# Nanobody substitutions against an Hpt domain-containing protein from Cupriavidus

A leucine on one of the target's helices lay beneath three nanobody side chains in the starting model. The target was an Hpt domain-containing protein from Cupriavidus, and the site was largely helical, with hydrophobic residues flanked by charged ones. All structures and outcomes here are a model's predictions, plausible but not checked by measurement.

Target sequence: MTGRIGANDIGPALGGITRGDGALFRELVDRLLQAMAEDLAGLSRAVNAGDWRAAASHVHRIKGSGGLTRYPAMVAAAEDLEQALGRARPVAIRRRMPRFLEAAGALDAELRRLAIGTDAGDAASKSSIF

Starting nanobody: QVQLQESGGGLVQPGGSLRLSCAASGSISPYGVMGWYRQPPGKQREWVATIMNPSVTIYADSVKGRFAISRDNAKNTVYLQMNDLKPEDTAVYYCNAPRFKGPSWGQGTQVTVSS

In silico complex, binder last:
Amino acid sequence: MTGRIGANDIGPALGGITRGDGALFRELVDRLLQAMAEDLAGLSRAVNAGDWRAAASHVHRIKGSGGLTRYPAMVAAAEDLEQALGRARPVAIRRRMPRFLEAAGALDAELRRLAIGTDAGDAASKSSIF
Amino acid sequence: QVQLQESGGGLVQPGGSLRLSCAASGSISPYGVMGWYRQPPGKQREWVATIMNPSVTIYADSVKGRFAISRDNAKNTVYLQMNDLKPEDTAVYYCNAPRFKGPSWGQGTQVTVSS
Repeated sequence: MTGRIGANDIGPALGGITRGDGALFRELVDRLLQAMAEDLAGLSRAVNAGDWRAAASHVHRIKGSGGLTRYPAMVAAAEDLEQALGRARPVAIRRRMPRFLEAAGALDAELRRLAIGTDAGDAASKSSIF
Repeated sequence: QVQLQESGGGLVQPGGSLRLSCAASGSISPYGVMGWYRQPPGKQREWVATIMNPSVTIYADSVKGRFAISRDNAKNTVYLQMNDLKPEDTAVYYCNAPRFKGPSWGQGTQVTVSS
């Protein structure tokens, strides 16, 4: 069972990289979200066009985000899908795609949760309520 | 936390159409990933379609060209338009919001395709 992964390390992993700097943490989360959005859009276009090489490039970049955030299920799903894309095997690609999309979606959702947690105070402080 | 509620299922003849809705309460980003899955009688749940960003979509082979997934972010709702329905499309349909601690699933809506 390759998907048996321990506790959520995404926030702590990014906190370690940014050494407790809240502004850097927020910037890193935002950059990861932007990169994920670009690569998921690119993946969809590549798959719809049958361009397996371009698809593999997008999957590879999302794998990097999984590694940076210490999310092994993302890395494993990306590696599986990369192998199928590299061999240009449409049936194998479609069989492995949902696991990859689920992992990518979970990472995206957690990054968005972390982004909201870092921005809540700033939004409240702009209010003129005392 | 996200709560999901599917609707729009029913009984339909082969060749017919249905539109499923998945209404979400709570925070769903317009750039989030949402999916439709189905569980045919006596079988495991299987992937149907995924929407990423407002309009980026990927489909399982068995439904490509017949089903269309879409999103209305103002209503926090994802849709599955199902055309040219076949008996093998009979299943409970679930929407799904992937989350790190496990996906959020709705309760499902039954689709039955029978003459």

Numbering runs sequentially along each chain rather than by an antibody scheme, and substitutions are always in the binder. That leucine, target L101, was covered by the binder's framework W47 and CDR2 residues T50 and I58. CDR1 reached target R112, CDR3 lay on target E102 and G105, and framework D61 formed a salt bridge with target R94.

Variant 1. P54R replaced a CDR2 proline that had no steady contact with the target. The variant was predicted to bind more tightly than the starting design and became the running best. R54 made no steady contact either, but its neighbor N53 now packed on target A37. Removing the rigid proline may have let the loop settle closer.

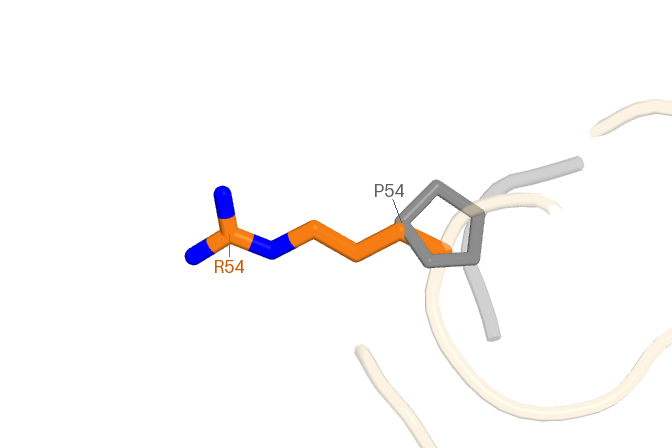
P54R is shown with the old side chain gray and the new one orange; target residues, blue in these close-ups, are too distant to appear. Only one of the repeated predictions is pictured each time, with dashes for its possible hydrogen bonds; only those that persist from model to model count as bonds in the text.

Variant 2. T50L and V56G changed CDR2 residues that packed on target L101 and A41, respectively. Much weaker binding was predicted, and the pair was dropped. L50 still lay on L101, but G56 only grazed target S44, and binder N53 left target A37. Crowding at 50 or the loss of hydrophobic cover at 56 could have been responsible.

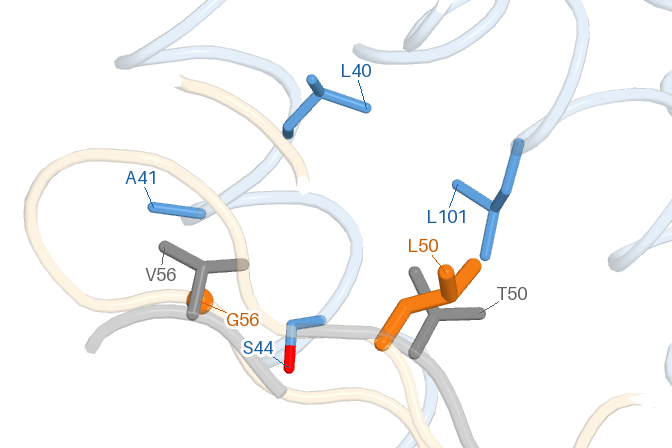
V56G and T50L are shown with target L40, A41, S44 and L101.

Variant 3. T50N changed the threonine on target L101, and P103L a CDR3 proline on target E102. This variant was expected to be a far weaker binder and was not kept. N50 stayed on L101, L103 had no steady partner, and binder P98 lost target A106. An amide may suit the leucine poorly, or CDR3 may have needed its proline.

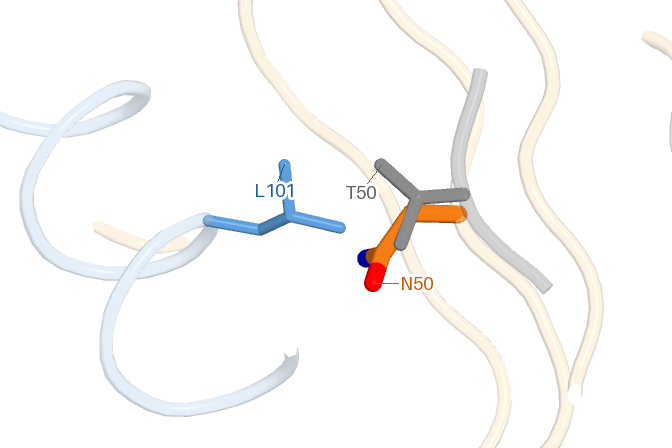
T50N is shown with target L101.

Variant 4. M52L altered a CDR2 methionine resting on target L40 and L101. Predicted binding was about the same, so the running best stood. Leucine covered the same residues, suggesting that either hydrophobic side chain served. Elsewhere, binder N53 gained a hydrogen bond to target R112, while binder D61 lost its salt bridge.

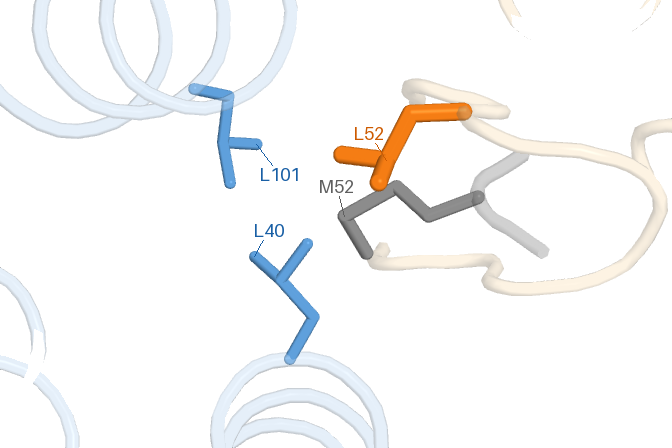
M52L is shown with target L40 and L101.

Variant 5. T50I changed only the threonine against target L101. The variant was predicted to bind much more weakly and was discarded. I50 still touched L101, but the pose shifted, and binder V33, N53 and V56 lost target G105, A37 and A41, respectively. Isoleucine keeps threonine's branching but adds bulk and lacks the hydroxyl, so this spot probably required a closely matched side chain more than added hydrophobicity.

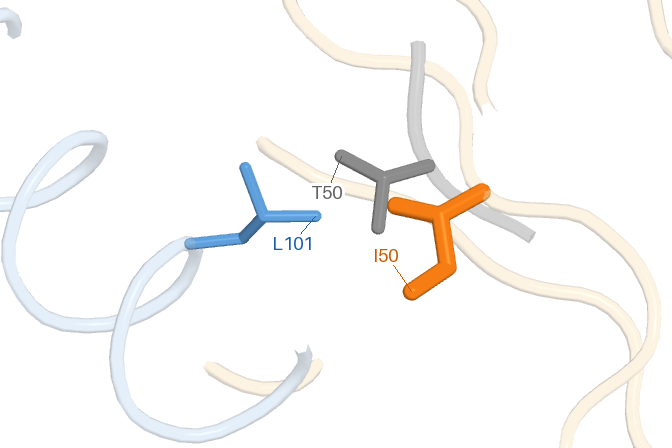
T50I is shown with target L101.

Variant 6. Y31H changed a CDR1 tyrosine that brushed target D108 and R112, and P98R a CDR3 proline packed on target E102, G105 and A106. The result was expected to be a much weaker binder and was set aside. H31 packed on R112, and R98 formed a salt bridge with E102 but left G105 and A106. The charge pair may not have repaid the lost fit against the helix.

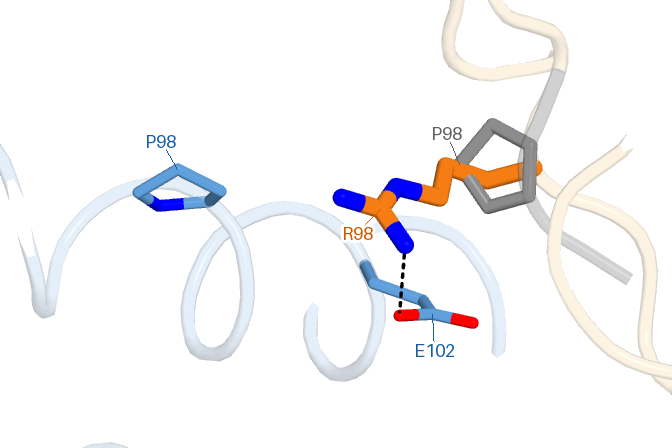
P98R is shown with target P98 and E102, the old binder laid onto the new pose.

Variant 7. M52P and I58S changed CDR2 residues that together covered target L40, L43, S44 and L101. With them came P98M, at the proline on target E102, G105 and A106, and F100H, at the CDR3 phenylalanine on target A7, I10 and Y71. Predicted binding was far weaker, and none was retained. The nanobody adopted a different pose, with M98 on the patch I58 had occupied and S58 and H100 scarcely in contact. Losing several hydrophobic anchors at once probably undid the original arrangement.

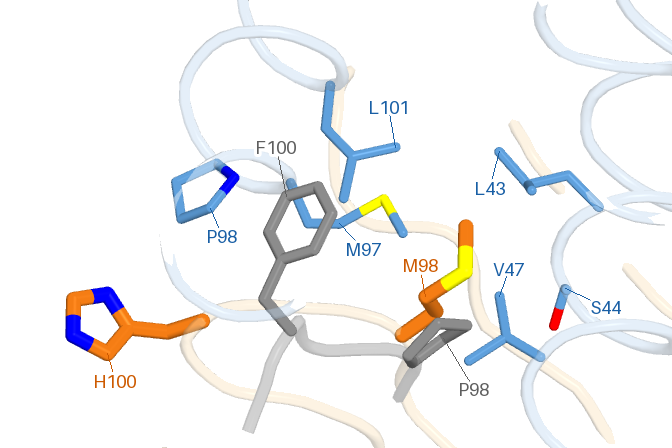
P98M and F100H are shown with target L43, S44, V47, M97, P98 and L101, the old binder laid onto the new pose.

Variant 8. T57I changed a CDR2 residue whose backbone hydrogen-bonded to target S44, and I58P the isoleucine on target L43, S44 and L101. The variant was predicted to bind more weakly and was dropped. Both new residues made only glancing contact, and the hydrogen bond disappeared. Proline may have distorted the strand while filling less of the hydrophobic patch.

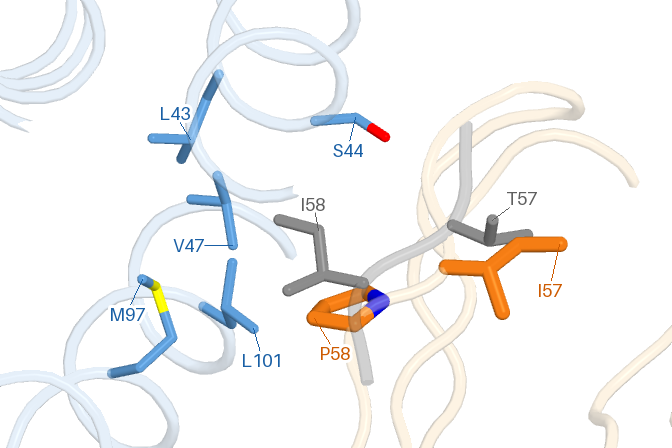
I58P and T57I are shown with target L43, S44, V47, M97 and L101.

Variant 9. N53R replaced the CDR2 asparagine on target A37, and K101T a CDR3 lysine with no steady contact. Expected to be a stronger binder, this variant became the running best. R53 packed on target A37 and L40 and formed a salt bridge with target D108, despite the like charge of target R112 nearby. The pose shifted, and binder E46 replaced D61 as the salt-bridge partner of target R94. Arginine's reach to D108 was a plausible cause, although T101, still without a steady contact, could have contributed.

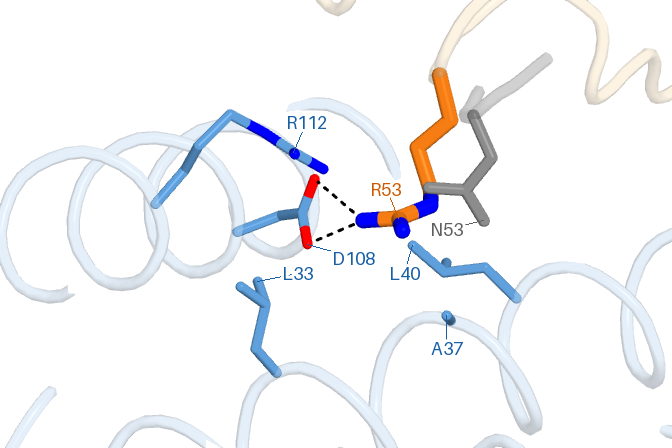
N53R is shown with target L33, A37, L40, D108 and R112.

Variant 10. Y31W, M52I and P98A changed residues packed on target R112, L40 and E102, respectively, while R53Y replaced the arginine paired with target D108. Binding was predicted to be much weaker, so the running best remained. Each position kept its partner in a shifted pose, but Y53 offered D108 a hydrogen bond in place of the salt bridge. Losing that charge pair may have mattered, though no substitution was isolated.

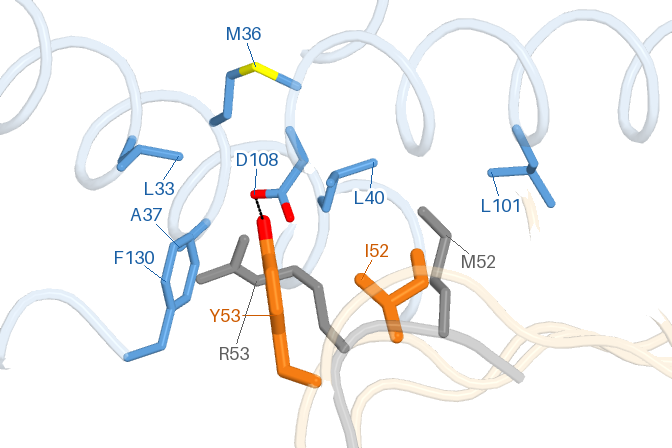
R53Y and M52I are shown with target L33, M36, A37, L40, L101, D108 and F130.

Variant 11. In CDR2, V56P changed a valine that skimmed target L40 and S44, and Y59S a tyrosine with a backbone hydrogen bond to target N48. Little change in binding was predicted, and neither was carried forward. The pose shifted, with P56 packing on target A41 and the backbone of S59 bonding to target R94. These gains may have offset losses such as binder Y31's packing on target R112.

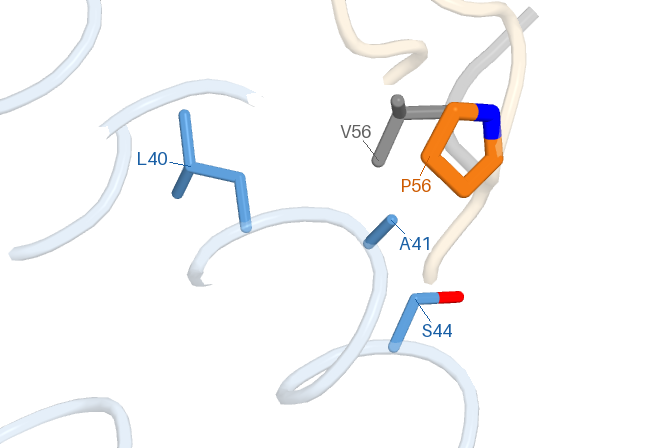
V56P is shown with target L40, A41 and S44.

Variant 12. Y31V, T50D and Y59F changed residues contacting target R112, L101 and N48, respectively, and I58V shortened the isoleucine on target L43, S44, V47 and L101. The variant was expected to be a far weaker binder and was rejected. It could not be placed reliably on the target, so its contacts were unknown. Burying aspartate's charge against L101 was one possible cost.

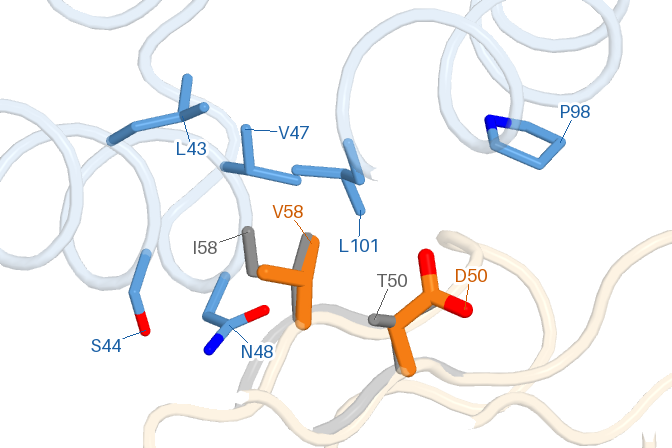
I58V and T50D are shown with target L43, S44, V47, N48, P98 and L101, the variant laid onto the earlier design's pose.

Variant 13. G32S added a small side chain at a CDR1 position without steady target contact. Predicted binding was essentially unchanged, and the running best kept its glycine. S32 found no partner either, consistent with a position outside the interface.

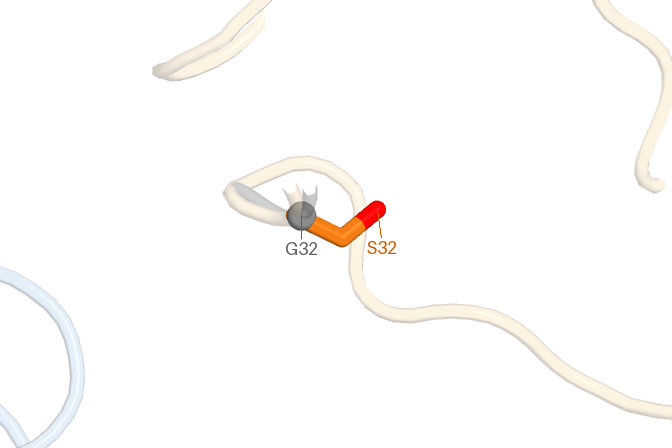
G32S is shown, with no target residue near enough to draw.

Variant 14. R53M replaced the arginine paired with target D108, and I58D the isoleucine on target L43, S44, V47 and L101. The pair was predicted to bind much more weakly and was not kept. No dependable pose emerged. Methionine cannot form the salt bridge and aspartate is a poor match for a hydrophobic patch, so either could have been costly.

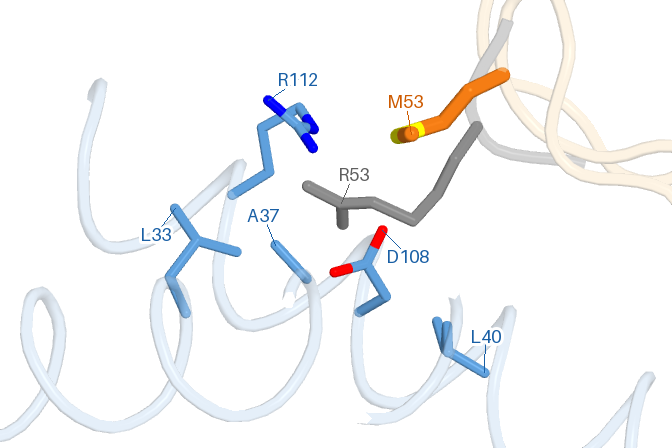
R53M is shown with target L33, A37, L40, D108 and R112, the variant laid onto the earlier design's pose.

Variant 15. Y31L changed the tyrosine on target R112, and R99E a CDR3 arginine on target E102 and A106. T57R and Y59L changed residues whose backbones bonded to target N48 and, for T57, also S44. A much weaker binder was expected, and all were dropped. The pose shifted, these positions retained only faint contact or none, and binder E46 lost its salt bridge. Repulsion between E99 and target E102 may have contributed.

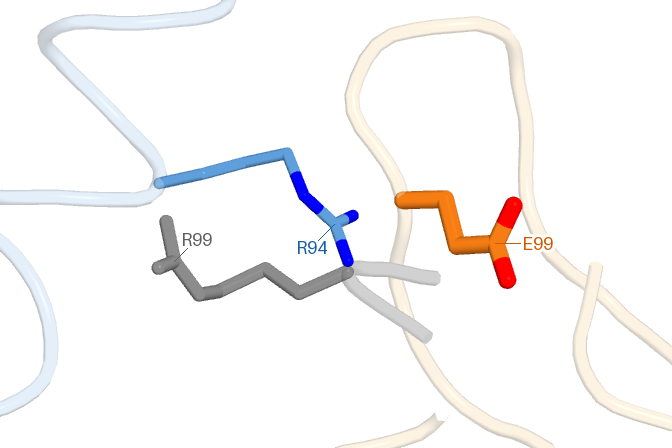
R99E is shown with target R94, the old binder laid onto the new pose.

Variant 16. T50F replaced the threonine on target L101, and R53N reverted the arginine paired with target D108. Far weaker binding was predicted, leaving the running best in place. F50 touched target P98 as well as L101, while N53 barely reached target L40, D108 and R112. The lost salt bridge and the bulk at 50 were both plausible causes.

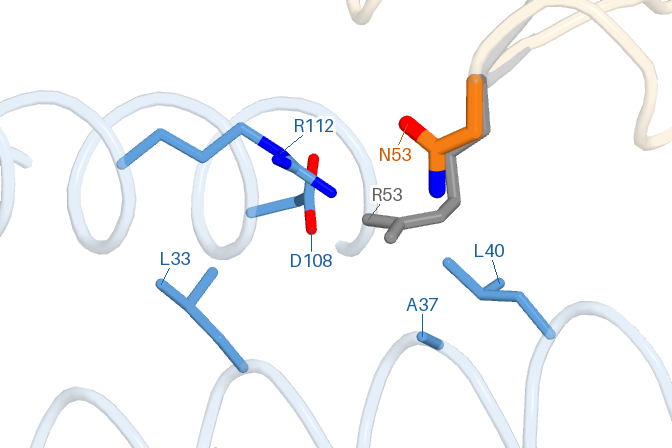
R53N is shown with target L33, A37, L40, D108 and R112.

Variant 17. Y31F removed the hydroxyl from the tyrosine on target R112, and I58R replaced the isoleucine on target L43, S44, V47 and L101. This variant was predicted to bind far more weakly and was discarded. It docked differently, with F31 on target L40, L101, A104 and G105, and R58 paired with target E38. The hydrophobic patch probably could not accommodate a long, charged side chain.

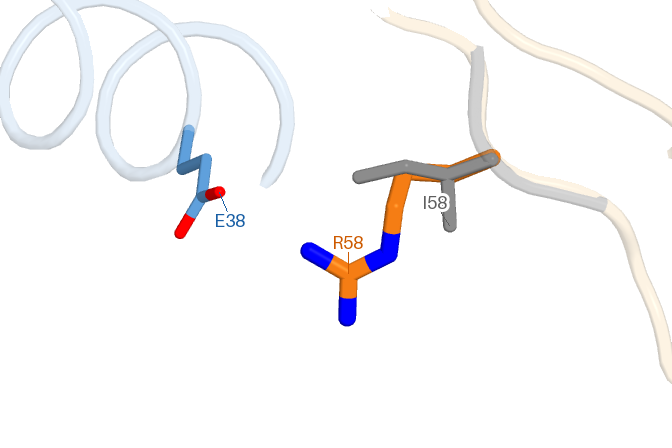
I58R is shown with target E38, the old binder laid onto the new pose.

Variant 18. V33T changed a CDR1 valine that grazed target L101, E102 and G105, and V56I a valine that skimmed target L40 and S44. M52L and P98V changed residues packed on target L40 and E102, respectively. The combination was expected to be a stronger binder and became the running best. T33, L52 and V98 kept their predecessors' contacts, while I56 packed on target L40 and A41. In a shifted pose, binder Y37 hydrogen-bonded to target E102, and binder R53 left target A37 and L40. Fuller packing at 56 may have helped, but only M52L had been tried alone, with little effect on an earlier design.

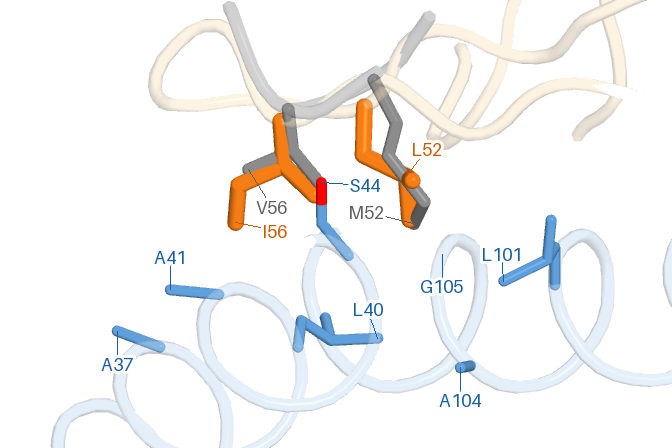
M52L and V56I are shown with target A37, L40, A41, S44, L101, A104 and G105.

Variant 18 was the best overall and was predicted to bind much more tightly than the starting design, with a confidently modelled interface. It carried V33T, M52L, N53R, P54R, V56I, P98V and K101T.

Final nanobody: QVQLQESGGGLVQPGGSLRLSCAASGSISPYGTMGWYRQPPGKQREWVATILRRSITIYADSVKGRFAISRDNAKNTVYLQMNDLKPEDTAVYYCNAVRFTGPSWGQGTQVTVSS

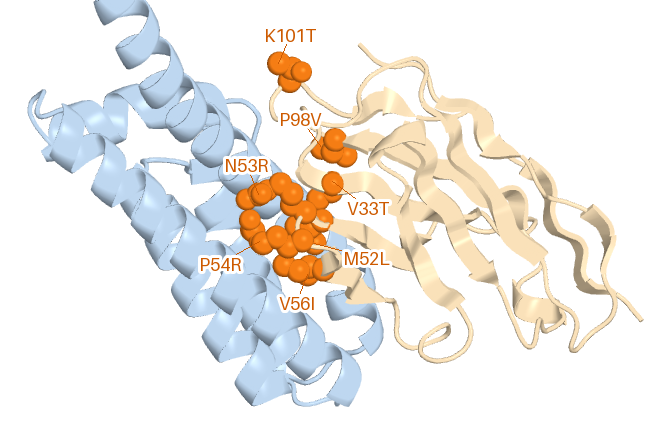
The final complex is shown with the target pale blue, the binder pale orange and the side chains that differ from the start as orange spheres.

The predictions favored a closely fitted hydrophobic center. Binder T50 sat on target L101, I58 covered target L43, S44, V47 and L101, and W47 lay on target R94, M97 and P98. Beside them, leucine or methionine at binder 52 suited target L40, and isoleucine at 56 spanned target L40 and A41.

Around that center, they favored complementary polar groups. In the final model, binder R53 and R54 both formed salt bridges with target D108, and binder E46 formed one with target R94. The backbone of binder T57 bonded to target S44, Y37 and V98 met target E102, and F100 rested on target A7 and N8.

The clearest thing to avoid was replacing binder T50: every variant that did so was predicted to bind much more weakly, including T50I alone. The predictions also disfavored variants that replaced I58 or removed R53, though those always carried other substitutions. New salt bridges did not rescue variants that gave up close packing.